A binder for this site on the DUF732 domain-containing protein of Mycobacterium had to solve a problem of mixed chemistry. Leucine, isoleucine and phenylalanine side chains on the target's helices offered nonpolar surface to bury, but they lay among asparagines, charged groups and loop backbone, which need polar partners once water is displaced.

The target sequence: MFHFVTTIKGAAIALAVSGIAATALGNTASAHADESTYLSLVHSRDIAAPDPTLISLGYQVCADARAHTPKDNTVQTIDQQAQISDPIEAMFVYNAALINLCPGVQPGP

The starting design, a helical minibinder of 91 residues: DKKEERKAYLKEFEELLKKLAKIFKDNSEFKGFYNIAAKFIDDFKKIVDSSDPRLSTLKYFLEFLAEEAKDNKEIREVIAELNIVLKKLMQ

Here is the predicted structure of the unmutated complex.
């Protein structure tokens, strides 16, 4: 009597843990944000900023690009907030975010 | 037939992306790009035709990669081939 309901919930939870990326952004054909790939790429450059900071800055790139904010202004924000000593690395974060967090959005002018 | 020509370009583009992904996997400096290339290969197969706005994203990715790989002749040559095919796909 109980077991089928409880078992289903338990099994679903276990499967969901293994496939947690199913934050179901709907069934949209356009690629939605891929935070895992974005962070993996940024980490390959030894950028020391905390992941929450990098994610926040990544979505700032997307918002700025949609608003047509000049690319260099957004790169400067990344440089300052992620405390990146090399502006080339801040540009890397910009590009990584645009490609992975908001594919299809054009970079700022 | 325009549809068959575009289908051939899509296949050529996918094969060049696979070549690029292999180079990334074998080169520690570019290993971080492997997951991006693998994702584009998977998305290319599954979701959209050649008119998809993701072609603009691919164009920007190739520009990004060209800057990062300006000292890597093998990657630059594959990028050059990808750009030729991409221009055909975006027409």
């Amino acid at each position: 009597m109980f077991h089928f309901v409880t078992t289903i919930k338990g099994a679903a939870i276990a499967l969901a843990v293994s496939g947690i990326a199913a934050t179901a952004l709907g069934n949209t054909a356009s690629a939605h944000a891929d935070e895992s790939t974005y962070l993996s790429l940024v980490h390959s450059r030894d950028i020391a900023a905390p992941d929450p900071t990098l994610i926040s800055l990544g979505y700032q790139v997307c918002a700025d690009a949609r608003a047509h904010t000049p690319k260099d202004n957004t790169v400067q924000t990344i440089d300052q907030q992620a405390q990146i000593s090399d502006p080339i690395e801040a540009m890397f974060v910009y590009n990584a975010a645009l490609i992975n967090l908001c594919p299809g959005v054009q970079p700022g002018p | 037939d325009k549809k068959e020509e575009r289908k051939a370009y899509l296949k050529e583009f996918e094969e060049l992306l696979k070549k690029l992904a292999k180079i990334f996997k074998d080169n520690s400096e570019f290993k971080g790009f492997y997951n991006i290339a693998a994702k584009f290969i998977d998305d290319f197969k599954k979701i959209v035709d050649s008119s998809d706005p993701r072609l603009s994203t691919l164009k920007y990715f190739l520009e990004f990669l060209a800057e990062e790989a300006k000292d890597n002749k093998e990657i630059r040559e594959v990028i050059a081939e990808l750009n030729i095919v991409l221009k055909k796909l975006m027409q």

Every structure and binding effect described here was computed rather than measured.

At the start, the binder's helix 2 set Phe33 against target Leu41 and Phe92, while its helix 3 presented Thr57, Tyr60 and Phe64. Each helix also formed a salt bridge with the target. Every trial altered the working design, meaning the best binder so far, and was judged against it.

The first trial, Ile36→Ala, shortened a helix 2 side chain that grazed target Thr37, Leu41, Ile99 and Asn100. The variant was predicted to bind worse. Alanine no longer reached target Leu41, and the binder shifted. Its Phe61 and Phe64 settled on target Ile99, but its Tyr60 lost that contact and a hydrogen bond to target Lys71. Even a lightly touching side chain may therefore have helped seat the helices.

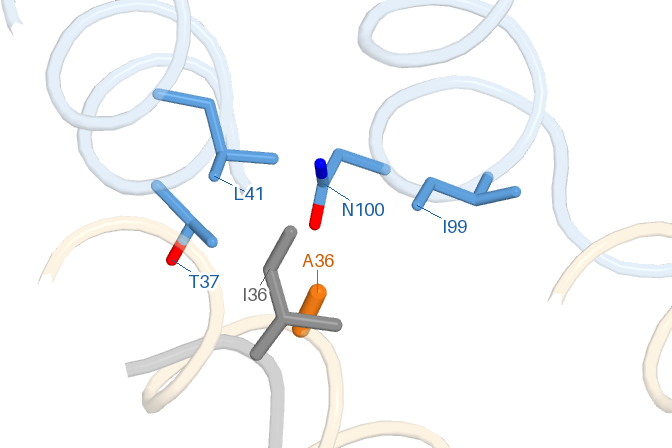
Ile36→Ala beside target Thr37, Leu41, Ile99 and Asn100, with the old side chain gray, the new one orange and target residues blue. Throughout, dashed lines are the polar contacts of just the one model drawn; the text counts only contacts that most of the models share.

Arg54→Gln + Tyr60→Asp altered helix 3. The arginine had rested on target Ser30, while the tyrosine had hydrogen-bonded to target Lys71 and Asn95 and lain against Asn95, Leu98, Ile99 and Pro107. The pair was predicted to weaken binding greatly, and no reliable bound arrangement emerged. Trading an aromatic ring for a short carboxylate among nonpolar neighbors was a likely cause, although the substitutions were not separated.

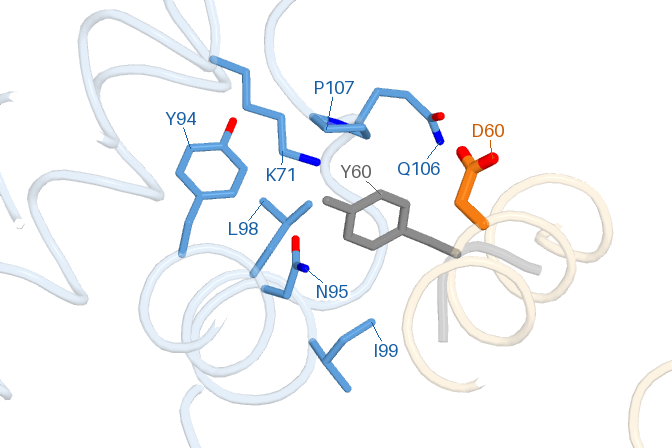
Tyr60→Asp, overlaid on the earlier pose, with target Lys71, Asn95, Leu98, Ile99 and Pro107.

Tyr60→Trp replaced the same tyrosine with another aromatic residue. By the model, this variant was far less likely to bind, and its placement was uncertain. Aromatic character alone seemed insufficient, perhaps because indole is bulkier and lacks the hydroxyl of tyrosine.

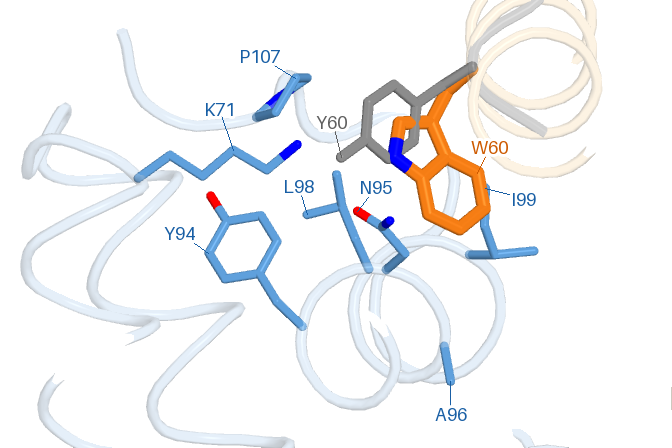
Tyr60→Trp, overlaid on the earlier pose, with target Lys71, Asn95, Leu98, Ile99 and Pro107.

Gly32→Val + Lys39→Arg changed helix 2, where the glycine had scarcely reached target Leu41 and the lysine had formed a salt bridge with target Asp34. Together they were predicted to strengthen binding, and both entered the working design. Valine packed against Leu41, while arginine kept the salt bridge and added hydrogen bonds to target Asn100 and the backbone of target Ile99. Nearby packing rearranged, with binder Ile36 gaining target Thr37 and binder Phe33 losing target Phe92. The benefit could have come from added nonpolar burial, from the broader hydrogen-bonding reach of guanidinium, or from both.

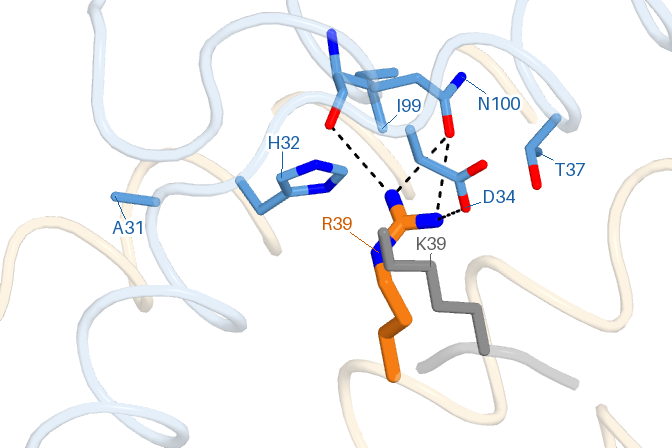
Lys39→Arg with target Asp34, Thr37, Ile99 and Asn100.

Next came Ile36→Met + Pro53→Asn. The isoleucine now sat against target Thr37, Leu41, Ile99 and Asn100, and the proline, in helix 3, brushed target Gly104. The combination was predicted to be harmful. Asparagine made fuller contact with Gly104, but methionine retained only Leu41 and Asn100. A flexible, unbranched chain may have fitted less well than isoleucine, though losing proline could also have mattered.

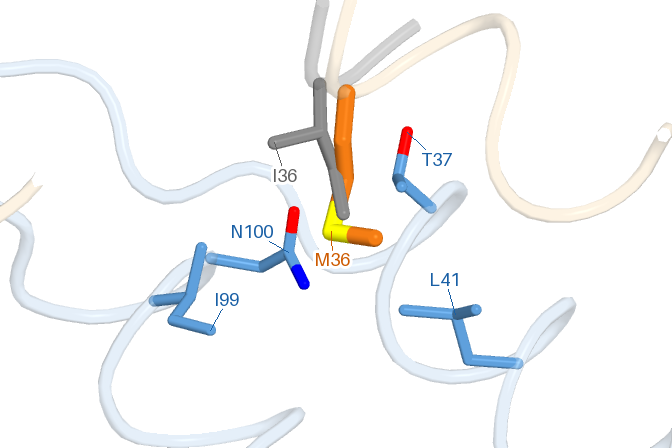
Ile36→Met with target Thr37, Leu41, Ile99 and Asn100.

Ile47→Glu put a charge on a binder loop residue that had no lasting contact with the target. The variant was predicted to bind far worse and was set aside. It had no dependable bound position, and interface contacts did not explain the loss.

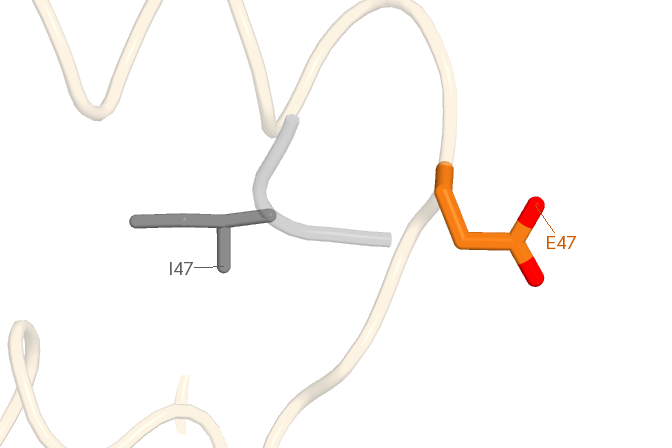
Ile47→Glu, overlaid on the earlier pose, with no target residue near enough to draw.

Val32→Leu lengthened the side chain lying on target Leu41. This substitution was predicted to weaken binding. Leucine reached target Ser40 as well, but binder Ile36 came away from target Thr37, suggesting that extra bulk disturbed the packing one helical turn along.

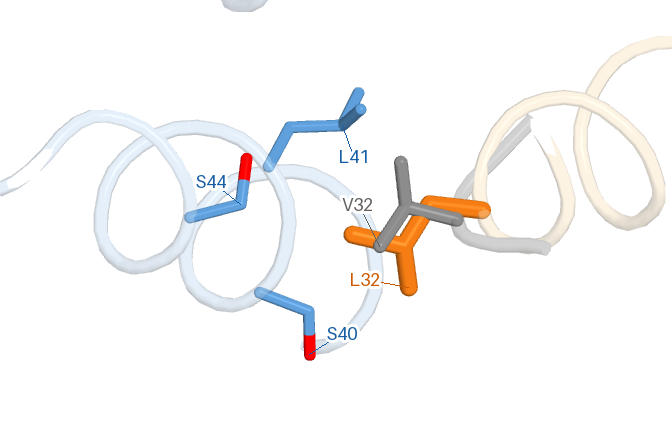
Val32→Leu with target Ser40, Leu41 and Ser44.

Ser56→Gly removed a helix 3 side chain that only skimmed target Gln106. It was predicted to be helpful and was carried forward. Glycine made no persistent contact itself, but binder Pro53 now packed against target Gly104. Removing the side chain may have let this part of the helix settle closer to the target's loop.

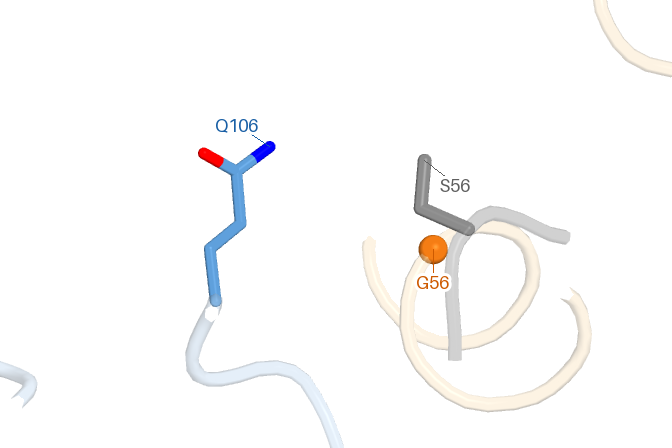
Ser56→Gly with target Gln106.

Val32→Ile + Pro53→Tyr enlarged residues that rested on target Leu41 and Gly104, respectively. The model made this variant much less likely to bind. Isoleucine added target Ser44 and tyrosine added target Pro103, yet binder Tyr60 lost its hydrogen bond to target Lys71. Binder Arg39 and Phe64 also lost packing against target Asn100 and Ile99, respectively. Either larger side chain might have gained local contact by displacing more valuable interactions.

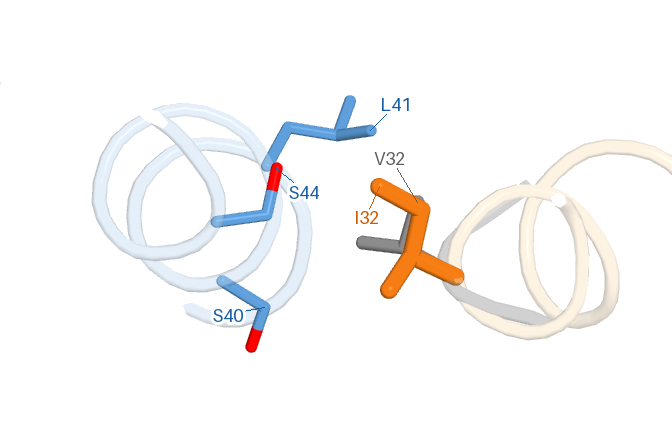
Val32→Ile with target Ser40, Leu41 and Ser44.

Glu68→Lys reversed the charge of a helix 3 residue that formed a salt bridge with target Arg45 and leaned on target Phe92. The reversal was predicted to be very harmful, leaving no well-defined complex. It probably replaced attraction to the arginine with repulsion.

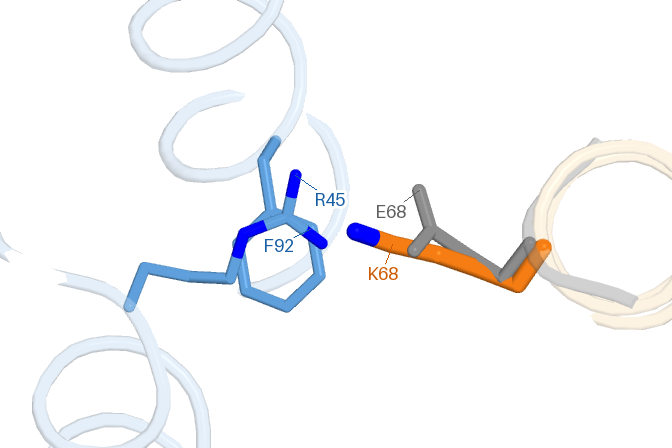
Glu68→Lys, overlaid on the earlier pose, with target Arg45 and Phe92.

Ile47→Glu was then tried on the working design carrying Gly56, in which the loop isoleucine still had no regular target partner. The variant was predicted to bind better, and the substitution was kept. Glutamate made no stable contact either, so the interface offered no explanation. Only Ser56→Gly distinguished this trial from the earlier attempt, which could mean that the positions were coupled or that the prediction was unusually sensitive here.

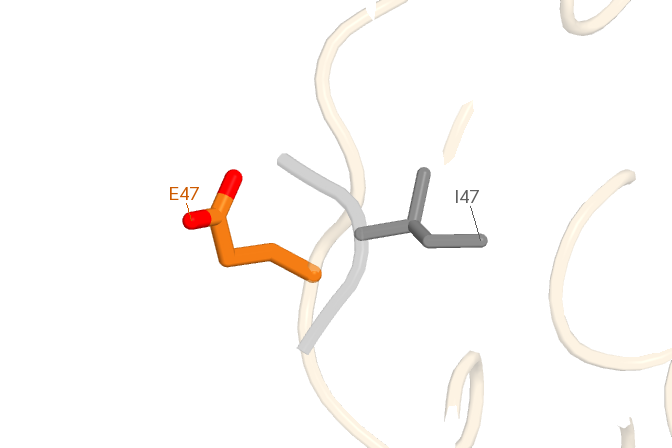
Ile47→Glu, with the old binder overlaid on the new pose and no target residue near enough to draw.

In Pro53→Gly + Glu81→Lys, the proline had been packing against target Gly104 and hydrogen-bonding through its backbone to target Gln106, whereas the glutamate, in helix 4, had no consistent target contact. The pair was predicted to weaken binding sharply, and the binder could not be placed with confidence. Greater backbone freedom, the charge reversal or both might have been responsible.

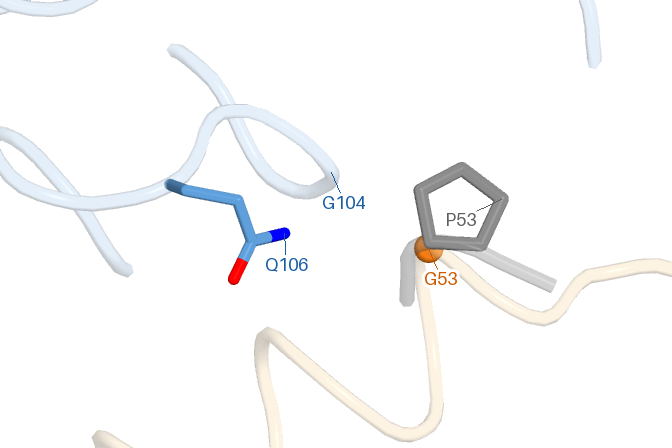
Pro53→Gly, overlaid on the earlier pose, with target Gly104 and Gln106.

Phe30→Tyr + Pro53→Gly combined the same proline replacement with a change at a helix 2 position outside the interface. This variant was predicted to bind worse. The binder shifted, its Tyr30 stayed unengaged, and its Gly53 only grazed target Gly104 and Gln106. A rigid proline ring may have steadied this contact, although proline was never replaced alone.

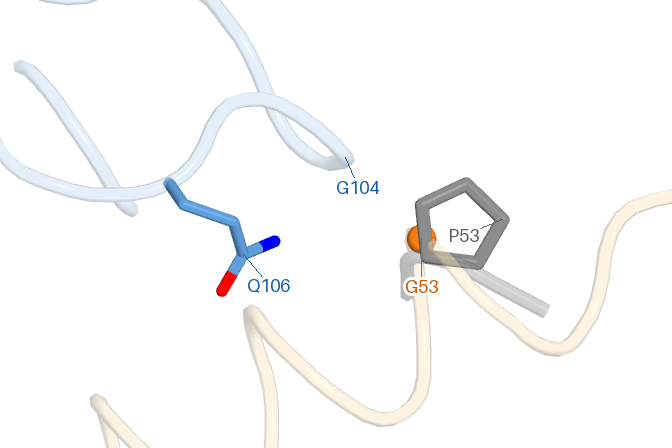
Pro53→Gly with target Gly104 and Gln106.

Ile36→Thr introduced a hydroxyl where isoleucine lay against target Thr37, Ile99 and Asn100. It was predicted to be harmless but no real gain, so the working design kept isoleucine. Threonine exchanged that packing for a hydrogen bond to Asn100, and the binder moved, bringing its Phe33 onto target Phe92 and its Phe40 onto target Ile99. These gains may have offset the loss. Threonine also shares the β-branching of isoleucine, which alanine and methionine lack.

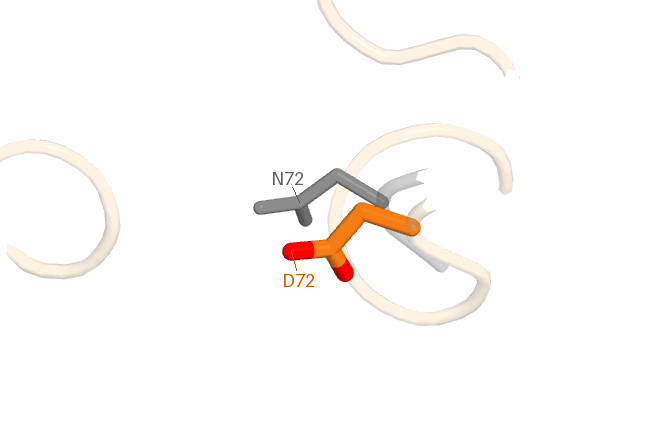
Asn72→Asp, overlaid on the earlier pose, with no target residue near enough to draw.

Lys3→Ala + Asn72→Asp, a trial that preceded the threonine substitution and used the same working design, changed helix 1 and a binder loop at positions with no sustained target contact. The pair was predicted to be very harmful. No trustworthy bound arrangement was found, and direct contacts gave no reason.

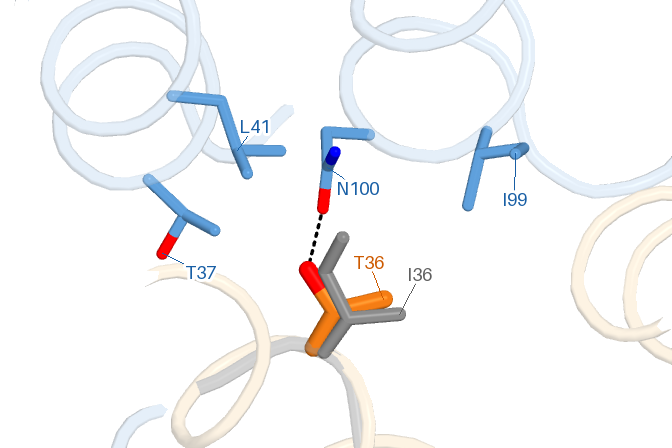
Ile36→Thr, with the old binder overlaid on the new pose, beside target Thr37, Leu41, Ile99 and Asn100.

Arg54→Met removed the charge from a helix 3 residue that by now only brushed target Ser30 and Gly104. By the model, the variant was far less likely to bind, and its position on the target was unresolved. Such light contacts did not account for so large an effect.

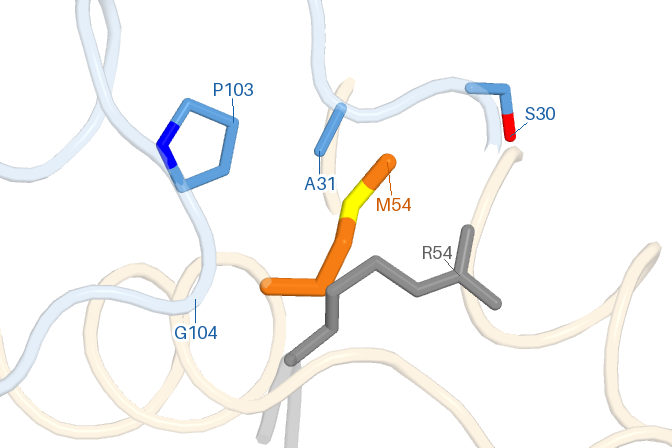
Arg54→Met, overlaid on the earlier pose, with target Ser30, Ala31, Pro103 and Gly104.

The best design overall carried Gly32→Val + Lys39→Arg + Ile47→Glu + Ser56→Gly. It was predicted to bind far better than the starting design, with a confidently modelled interface.

Its sequence: DKKEERKAYLKEFEELLKKLAKIFKDNSEFKVFYNIAARFIDDFKKEVDSSDPRLGTLKYFLEFLAEEAKDNKEIREVIAELNIVLKKLMQ

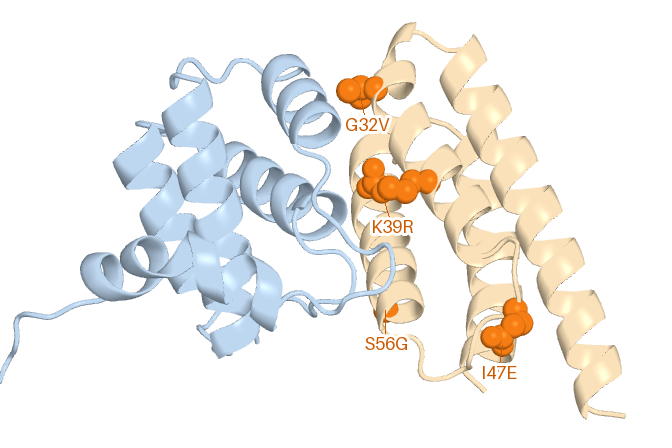
The final complex, with the target pale blue, the binder pale orange and side chains that differ from the start as orange spheres.

The predictions favored a binder that covered the target's nonpolar patches with helices 2 and 3 while satisfying the polar groups around them. On helix 3, Tyr60 combined ring packing with hydrogen bonds to target Lys71 and Asn95. Binder Phe61 and Phe64 together covered target Ile99 and Phe92, and acidic Glu68 met target Arg45. Binder Pro53 and Thr57 engaged the target loop around Gly104, with glycine preferred to serine at position 56. On helix 2, the favored set was a compact Val32 and aromatic Phe33 over target Leu41, a β-branched residue at 36, and Arg39 spanning target Asp34 and Asn100.

The predictions argued against anything larger than valine at binder position 32, tryptophan or aspartate at 60, a positive charge at 68, and replacement of Pro53 or Arg54, though some of that evidence came from paired substitutions. Positions outside the interface could not be assumed neutral, and glutamate at 47 was favored only alongside Gly56.